Student: The target is a YCII-related domain-containing protein from Harpellales, possibly just one domain of it: MGEKTKKMFIAFIRDYTDSECLSRRMASLKPHLADVKKLMKSKVFHSGSVMLNDEGKLCGSIIYLNADSEQEVREIIEKDMFYKNNVWDKDSIIIQKVAIPRL

The starting nanobody, numbered sequentially along its chain, is: QVQLVESGGGLVQAGGSLRLSCTASGRTSGLLLVAWFRQAPGKEREFLATVLWSGGSTYYMDSVKGRFTISRDKGKNTVYLQMDSLKPEDTAVYYCTAFDLADILALYWGQGTQVTVSS

Here is the predicted structure of the unmutated complex.
């Protein structure tokens, strides 16, 4: 039987707002997606969304993660190339434990 | 899903111009942006420019600002890369890619089109 239940966290992260940020996001996209695919295989990555402004510009990320703690989630975020290459605004990161209601 | 076909590459002398095209077919209703990358022999693919599909705003890497212009024609499902003042270091295979809501975890790539700039 399944004995271990990881906790669920949302990470809500805005991109930096300077005019070159989208270019940094595009330049970092391949390694970012490779890391997300690894997290999917290990069942750490549950789901995610790209944030859009009213013009359709990508301006952030919303990520649901299965993890043991908020600290584990923060470490995952800080290893991501979007964090390392200043796509994700480091001061915008909100991590919250959540439960997803069944609809 | 989305299929992409690049065209317009060729041989050109330094200082010359080329216009590349990327035509998208299949389902394009969730398309967020189209971007151009290039890959020189022995190098990693590098991002060059992107256009937002909905609003048409454009973004460029510094290495190509002022020389390359990206645009889109939604009616033809086509994105263009106008390349002016070409240099031998622009020699590469040029790829377009699409970022789409239906598959945000994957990039769709075209087959690429060769651009060769002679000195």
């Amino acid at each position: 039987m399944g004995e271990k239940t990881k906790k669920m966290f949302i990470a809500f992260i805005r991109d930096y707002t300077d005019s070159e940020c989208l270019s940094r996001r595009m330049a970092s996209l391949k390694p970012h997606l490779a890391d997300v695919k690894k997290l999917m295989k290990s069942k750490v990555f549950h789901s995610g969304s790209v944030m859009l402004n009213d013009e359709g510009k990508l301006c952030g990320s919303i990520i649901y993660l299965n993890a043991d703690s908020e600290q584990e989630v923060r470490e995952i975020i800080e290893k991501d190339m979007f964090y390392k290459n200043n796509v994700w605004d480091k001061d915008s990161i909100i991590i919250q434990k959540v439960a997803i209601p069944r609809l | 899903q989305v299929q992409l076909v690049e065209s317009g590459g060729g041989l050109v002398q330094a200082g010359g111009s080329l216009r590349l095209s990327c035509t998208a077919s299949g389902r394009t209703s969730g398309l967020l942006l189209v971007a151009w990358f290039r890959q020189a022999p022995g190098k990693e693919r590098e991002f060059l420019a992107t256009v937002l599909w909905s609003g048409g705003s454009t973004y460029y890497m510094d290495s190509v600002k002022g020389r390359f212009t990206i645009s889109r024609d939604k009616g033809k499902n086509t994105v263009y890369l106008q390349m002016d003042s070409l240099k031998p270091e622009d020699t590469a295979v040029y790829y377009c890619t699409a970022f789409d809501l239906a598959d945000i975890l994957a990039l769709y790539w075209g087959q690429g089109t060769q651009v060769t700039v002679s000195s």

Tutor: All structures and binding outcomes here are computed, and none is backed by an experiment.

Student: What does p.Leu105Ile/p.Leu107Tyr do in CDR3?

Tutor: Computed binding goes down sharply. In the starting nanobody, Leu105 rests against the target's Val36 and Met40, and Leu107 against its Leu29 and Leu33, all nonpolar helix residues. The candidate cannot be placed reliably on the target. Isoleucine branches nearer the backbone and tyrosine is bulkier, so either might spoil the fit.

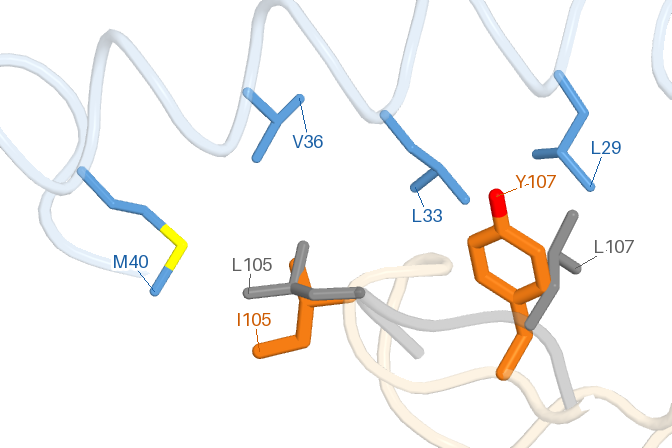
Close-up of p.Leu105Ile/p.Leu107Tyr near target Leu29, Leu33, Val36 and Met40, with old side chains gray, new ones orange and target residues blue. Here and below, any dashes link polar atoms that lie close in one sampled model; the description keeps to bonds found in a majority of the models.

Student: And p.Leu105Val/p.Leu107Phe, at the same positions?

Tutor: That is a large predicted loss, again with no trustworthy binding arrangement. Both replacements are hydrophobic, so greasiness alone seems insufficient for this helical surface. Valine may fall short, or phenylalanine may crowd its neighbours; the pair doesn't separate these possibilities.

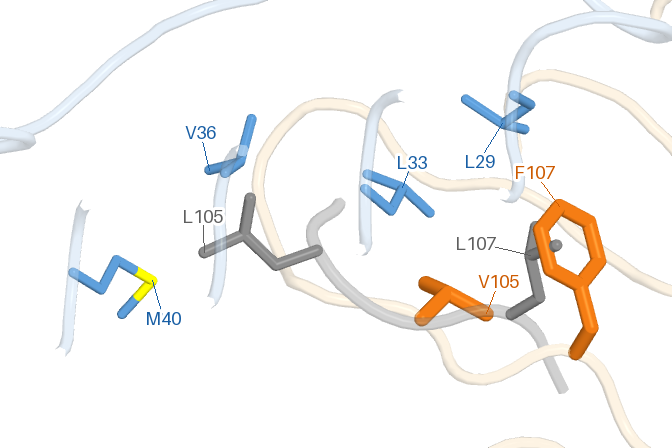
Close-up of p.Leu105Val/p.Leu107Phe, laid onto the earlier pose, with target Leu29, Leu33, Val36 and Met40.

Student: How does p.Leu52Ser/p.Gly55Tyr fare in CDR2?

Tutor: It is expected to be a weaker binder. The nanobody's Leu52 lies against target Lys57, whereas serine only grazes Gly56. The new Tyr55 leans on that same target glycine, where Gly55 merely brushed Glu55. Some contacts appear elsewhere, but binder Leu107 loses target Leu33. Perhaps the additions don't make up for the lost leucine packing.

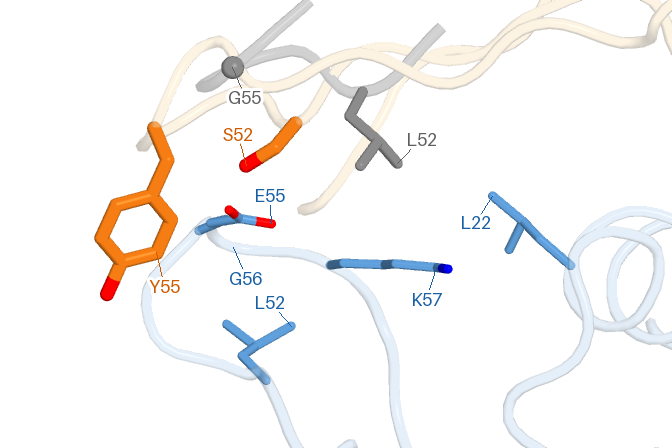
Close-up of p.Leu52Ser/p.Gly55Tyr with target Glu55, Gly56 and Lys57.

Student: What about p.Leu32Phe/p.Leu33Lys/p.Leu52Phe, spanning CDR1 and CDR2?

Tutor: It is expected to hurt badly. Besides changing the leucine beside target Lys57, it replaces binder Leu32, which meets target Leu52 and Leu58, and binder Leu33, which meets Met26. No dependable complex emerges. A charge beside methionine is a plausible culprit, though either new ring could contribute.

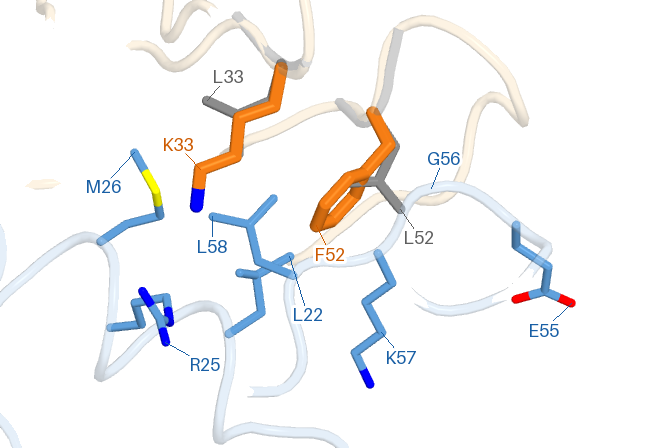
Close-up of p.Leu33Lys and p.Leu52Phe, laid onto the earlier pose, with target Met26, Lys57 and Leu58.

Student: Next is p.Leu33Trp/p.Leu105Tyr/p.Leu107Val.

Tutor: Computed binding goes down. The original leucines cover the target's helical surface from Met26 to Met40. This candidate enlarges two and shrinks the third, and its position on the target is too uncertain for contacts to explain the result.

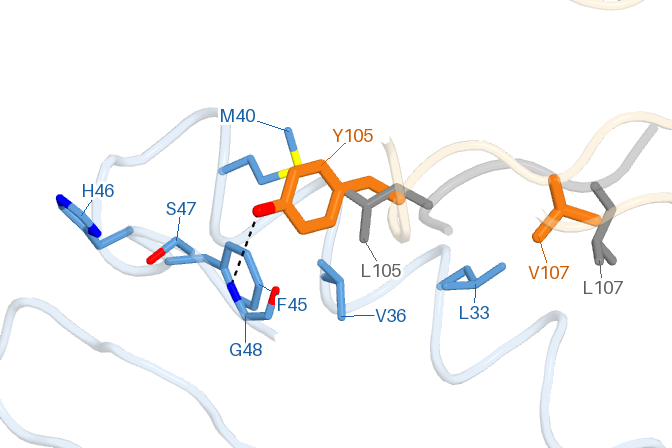
Close-up of p.Leu105Tyr and p.Leu107Val with target Leu33, Val36, Met40 and Phe45.

Student: What happens with p.Leu105Pro alone?

Tutor: A large predicted loss, attributable this time to one mutation. Leucine's contacts with target Val36 and Met40 give way to an unreliable placement. Proline has little reach, restricts the backbone and lacks an amide hydrogen, so it may both remove packing and reshape CDR3.

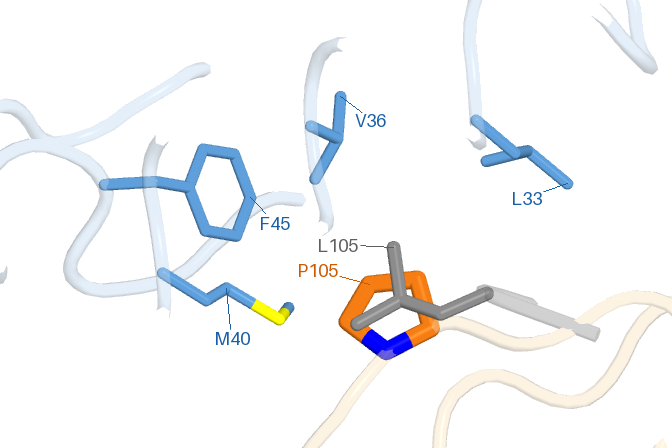
Close-up of p.Leu105Pro with target Leu33, Val36, Met40 and Phe45.

Student: And p.Leu33His by itself?

Tutor: This is expected to be a much weaker binder, and it finds no convincing way to sit on the target. Histidine's polar ring probably suits target Met26 poorly compared with leucine, since burying its nitrogens is costly without hydrogen-bond partners.

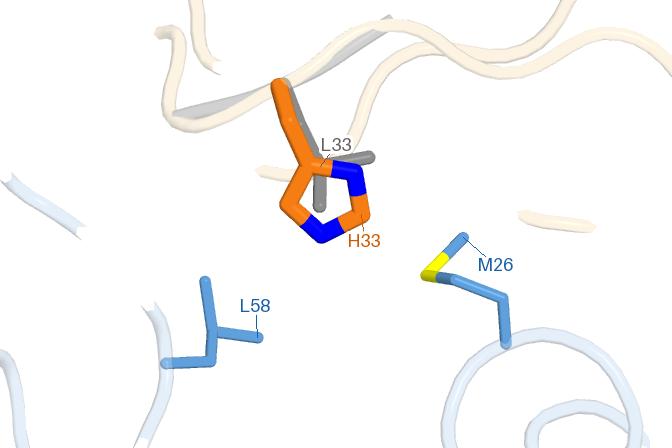
Close-up of p.Leu33His, laid onto the earlier pose, with target Met26 and Leu58.

Student: How about p.Leu33Ala/p.Thr58Ala/p.Ile104Leu?

Tutor: Computed binding falls steeply, leaving no reliable arrangement to inspect. Beforehand, the binder's Thr58 has no consistent target contact, and its Ile104 only skims target Leu33 and Gly48. That makes the shortened side chain facing target Met26 a natural suspect, although it isn't tested alone.

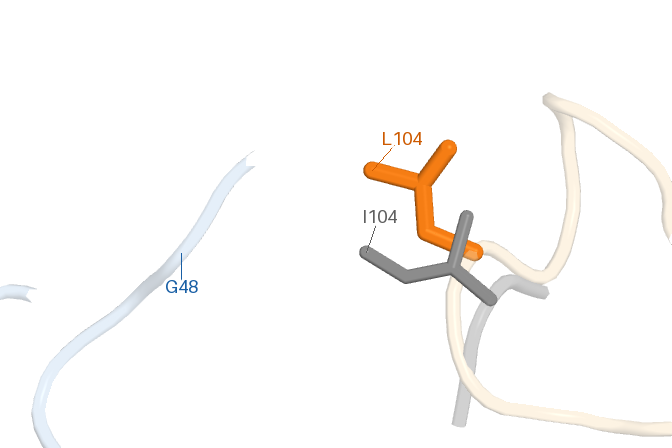
Close-up of p.Ile104Leu, laid onto the earlier pose, with target Gly48.

Student: Back in CDR2, what does p.Leu52Val/p.Tyr59Arg give?

Tutor: A large predicted loss. Both original residues touch target Lys57, and Tyr59 also lies against target Leu22. The candidate's placement is uncertain, so I can only infer that valine offers less reach, or that arginine brings an unwelcome positive charge near the lysine.

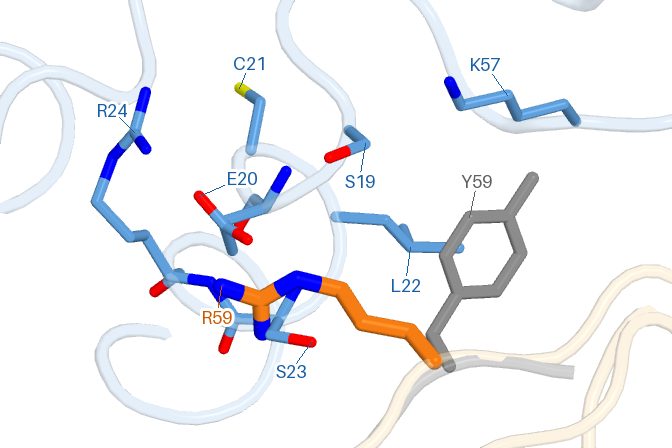
Close-up of p.Tyr59Arg, laid onto the earlier pose, with target Leu22, Ser23, Arg24 and Lys57.

Student: And p.Leu52Phe/p.Ile104Ala/p.Leu105Ser?

Tutor: It is expected to hurt, and again the complex is poorly defined. Serine offers little to target Val36 and Met40, alanine trims the neighbouring position, and phenylalanine adds bulk near target Lys57. Any of these could matter. The starting nanobody remains the running best.

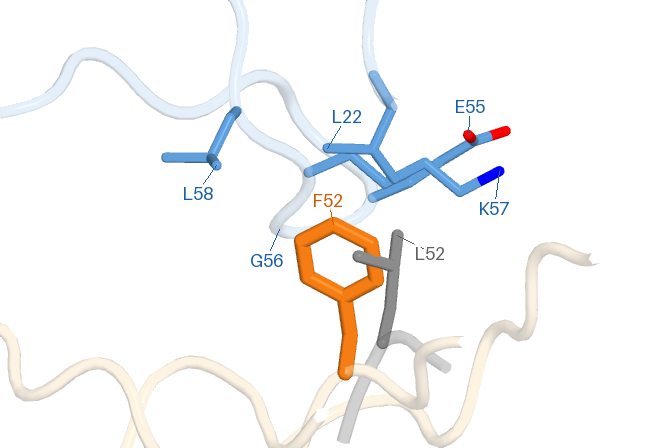
Close-up of p.Leu52Phe with target Leu22, Gly56, Lys57 and Leu58.

Student: What does p.Leu32Tyr do in CDR1?

Tutor: Computed binding goes up, and this becomes the running best. Leucine touches target Leu52 and Leu58; tyrosine lies against Lys57 and Leu58 and hydrogen-bonds to the Leu58 backbone. The loop seems to suit a ring with a polar tip, which can pack and anchor at once. Elsewhere, binder Phe37, Leu101 and Ile104 pick up target Met26, Leu52 and Ser49 respectively, while binder Tyr59 lets go of Lys57.

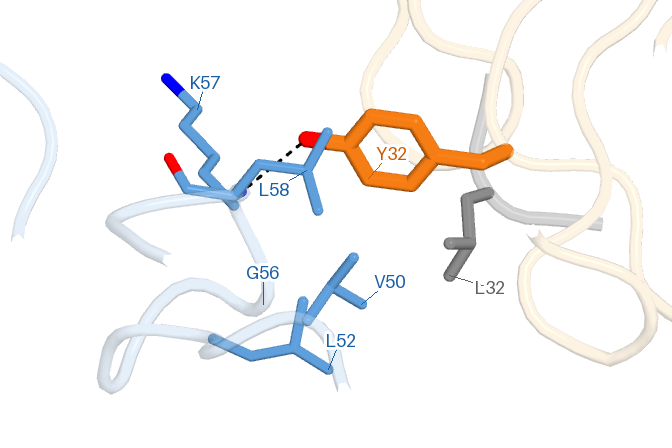
Close-up of p.Leu32Tyr with target Leu52, Lys57 and Leu58.

Student: With Tyr32 in place, what about p.Leu33Val/p.Leu105Phe?

Tutor: A predicted gain, so both mutations join the running best. Binder Val33 keeps the contact with target Met26. At position 105, leucine reaches only Met40 in the Tyr32 design, while phenylalanine spans target Val36, Met40 and Phe45. Binder Leu107 also gains target Lys30, although binder Arg45 comes near that like charge. Broader coverage of the nonpolar patch is a plausible explanation, but neither mutation is isolated.

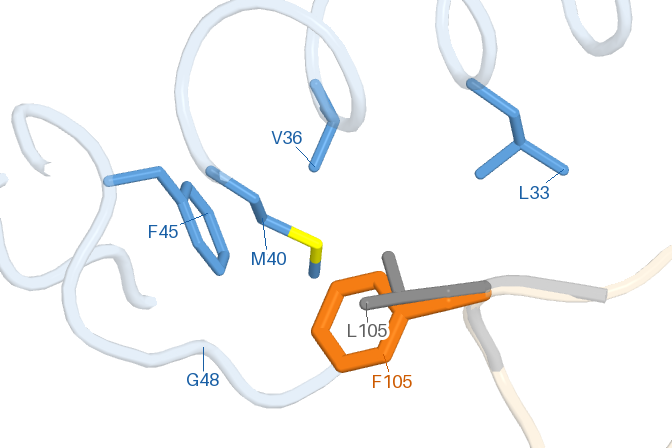
Close-up of p.Leu105Phe with target Val36, Met40 and Phe45.

Student: From there, how does p.Tyr59Asp/p.Phe105Leu/p.Ala106Ser do?

Tutor: It is expected to be a weaker binder. Restoring leucine keeps target Met40 but gives up Val36 and Phe45. Asp59 trades tyrosine's contact with target Leu22 for packing and a hydrogen bond at Ser23, and binder Thr50 loses Leu22 too. Ser106, like alanine, just brushes target Leu33. Apparently the new hydrogen bond, even with added contacts from binder Phe99, doesn't repay the lost nonpolar packing.

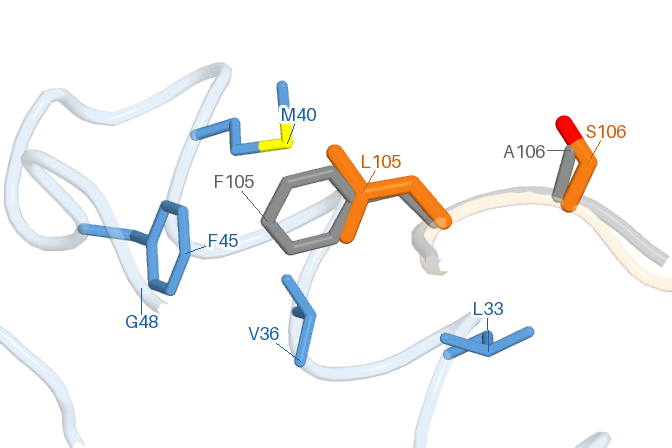
Close-up of p.Phe105Leu and p.Ala106Ser with target Leu33, Val36, Met40 and Phe45.

Student: What comes of p.Leu31Ile/p.Val34Ile/p.Ala106Thr?

Tutor: It is expected to help, and all three carry forward into the running best. The contacts don't explain why. CDR1 positions 31 and 34 make no lasting contact with the target before or after, and Thr106 touches target Leu33 as lightly as alanine does. An effect on loop shape is possible, but speculative.

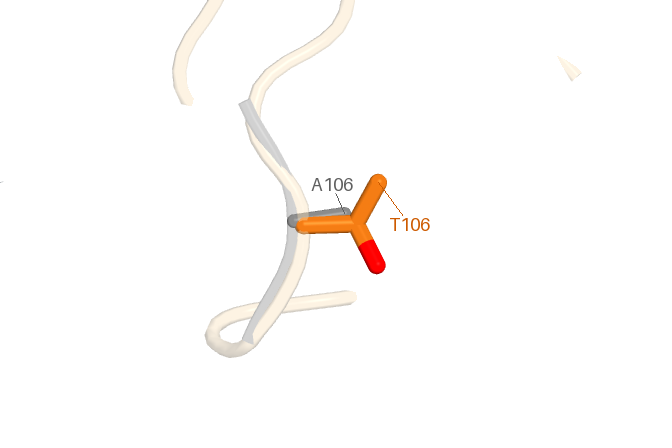
Close-up of p.Ala106Thr, with no target residue close enough to be drawn.

Student: And p.Ile104Arg on that design?

Tutor: Computed binding goes down. In the running best, Ile104 sits against Ser49 and Val50 on a target strand. Arginine exchanges that for a hydrogen bond to the Gly48 backbone. Binder Phe105 also gains a backbone hydrogen bond with target Lys37, and binder Leu101 reaches target Leu58. Even so, the strand seems to favor compact nonpolar packing over a long, charged side chain.

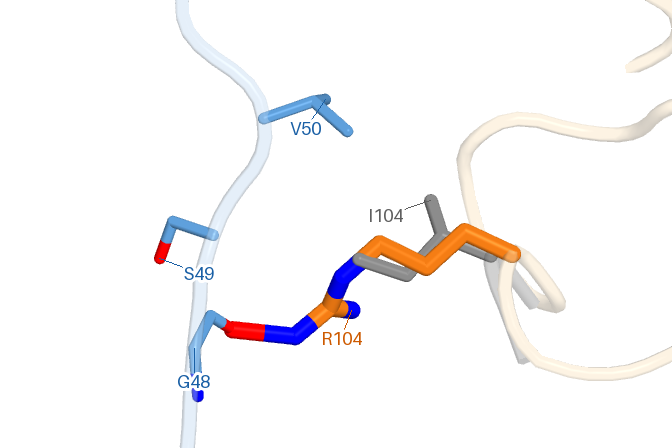
Close-up of p.Ile104Arg with target Gly48, Ser49 and Val50.

Student: What about p.Phe105Arg/p.Thr106Ser?

Tutor: A predicted loss. Phe105 here covers target Val36, Met40, Phe45 and Gly48, of which arginine retains only Met40. Serine also loses threonine's faint touch on target Leu33. The missing ring is the likelier cause, given the mostly nonpolar patch, though the two mutations come together.

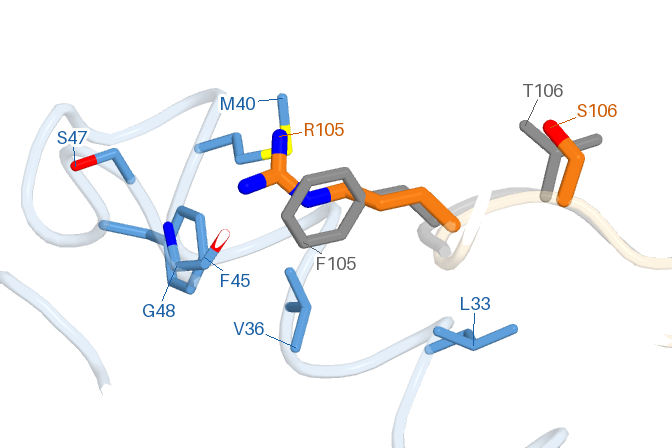
Close-up of p.Phe105Arg/p.Thr106Ser with target Leu33, Val36, Met40, Phe45 and Gly48.

Student: How does p.Tyr32Met/p.Thr50Gly fare?

Tutor: It is expected to be a far weaker binder. Methionine touches target Leu52 and Leu58, much as the original leucine does, without tyrosine's hydrogen bond. In CDR2, glycine gives up threonine's contacts with target Leu22 and Met26. Binder Leu52 regains target Lys57, but binder Leu101 loses target Leu52. Both mutations remove interactions, so both may contribute.

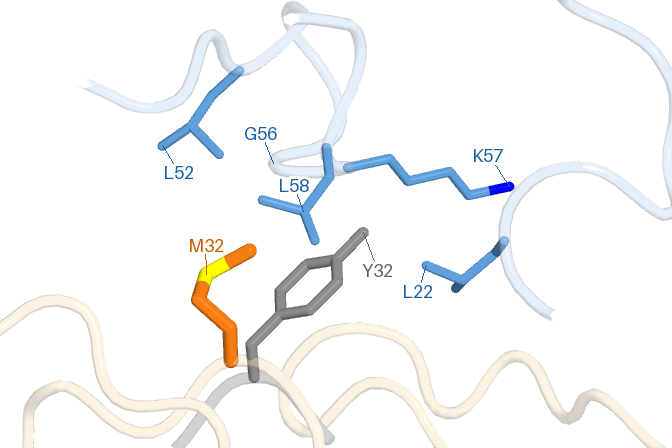
Close-up of p.Tyr32Met with target Leu52, Lys57 and Leu58.

Student: Which design comes out best overall?

Tutor: The one carrying p.Leu31Ile/p.Leu32Tyr/p.Leu33Val/p.Val34Ile/p.Leu105Phe/p.Ala106Thr. Its interface is confidently modelled, and it is expected to be a much stronger binder than the starting nanobody. Its sequence is: QVQLVESGGGLVQAGGSLRLSCTASGRTSGIYVIAWFRQAPGKEREFLATVLWSGGSTYYMDSVKGRFTISRDKGKNTVYLQMDSLKPEDTAVYYCTAFDLADIFTLYWGQGTQVTVSS

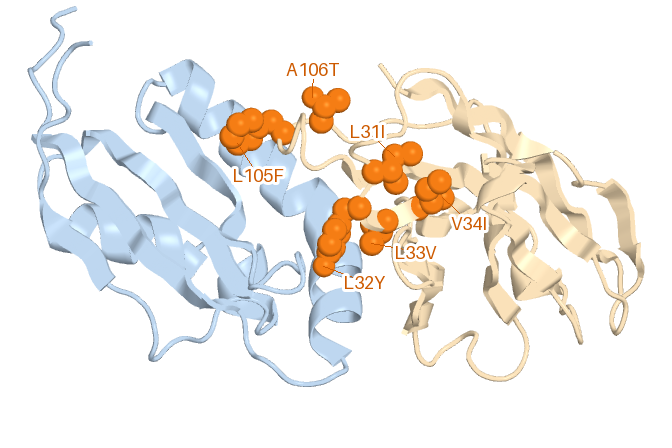
The whole final complex, with the target pale blue, the binder pale orange and side chains that differ from the start as orange spheres.

Student: So what does this target want from a binder?

Tutor: The predictions favor well-fitted nonpolar packing with a few polar anchors. The clearest single preference is tyrosine at binder position 32, lying along target Lys57 and Leu58 and hydrogen-bonding to the backbone. In CDR3, they favor phenylalanine at 105 over target Val36, Met40 and Phe45, isoleucine at 104 against Ser49 and Val50, and leucine at 107 along Leu29, Lys30 and Leu33. Binder Phe99 and Leu101 add contacts with target Leu29 and Leu52.

Target Met26 appears to suit a modest aliphatic side chain, valine or leucine, at binder position 33. Binder Phe47, Thr50, Leu52 and Tyr59 cover the helical stretch from target Leu22 to Ala27, and framework Lys65 forms a salt bridge with target Glu20. Ile31, Ile34 and Thr106 are favored as a set, for unclear reasons.

The predictions argue against histidine at binder position 33, arginine at 104 and proline at 105. More tentatively, because those mutations come in groups, they disfavor small or charged residues at 33 and 105, and replacing Thr50, Leu52, Tyr59 or Leu107. Above all, they discourage giving up nonpolar packing in exchange for a hydrogen bond.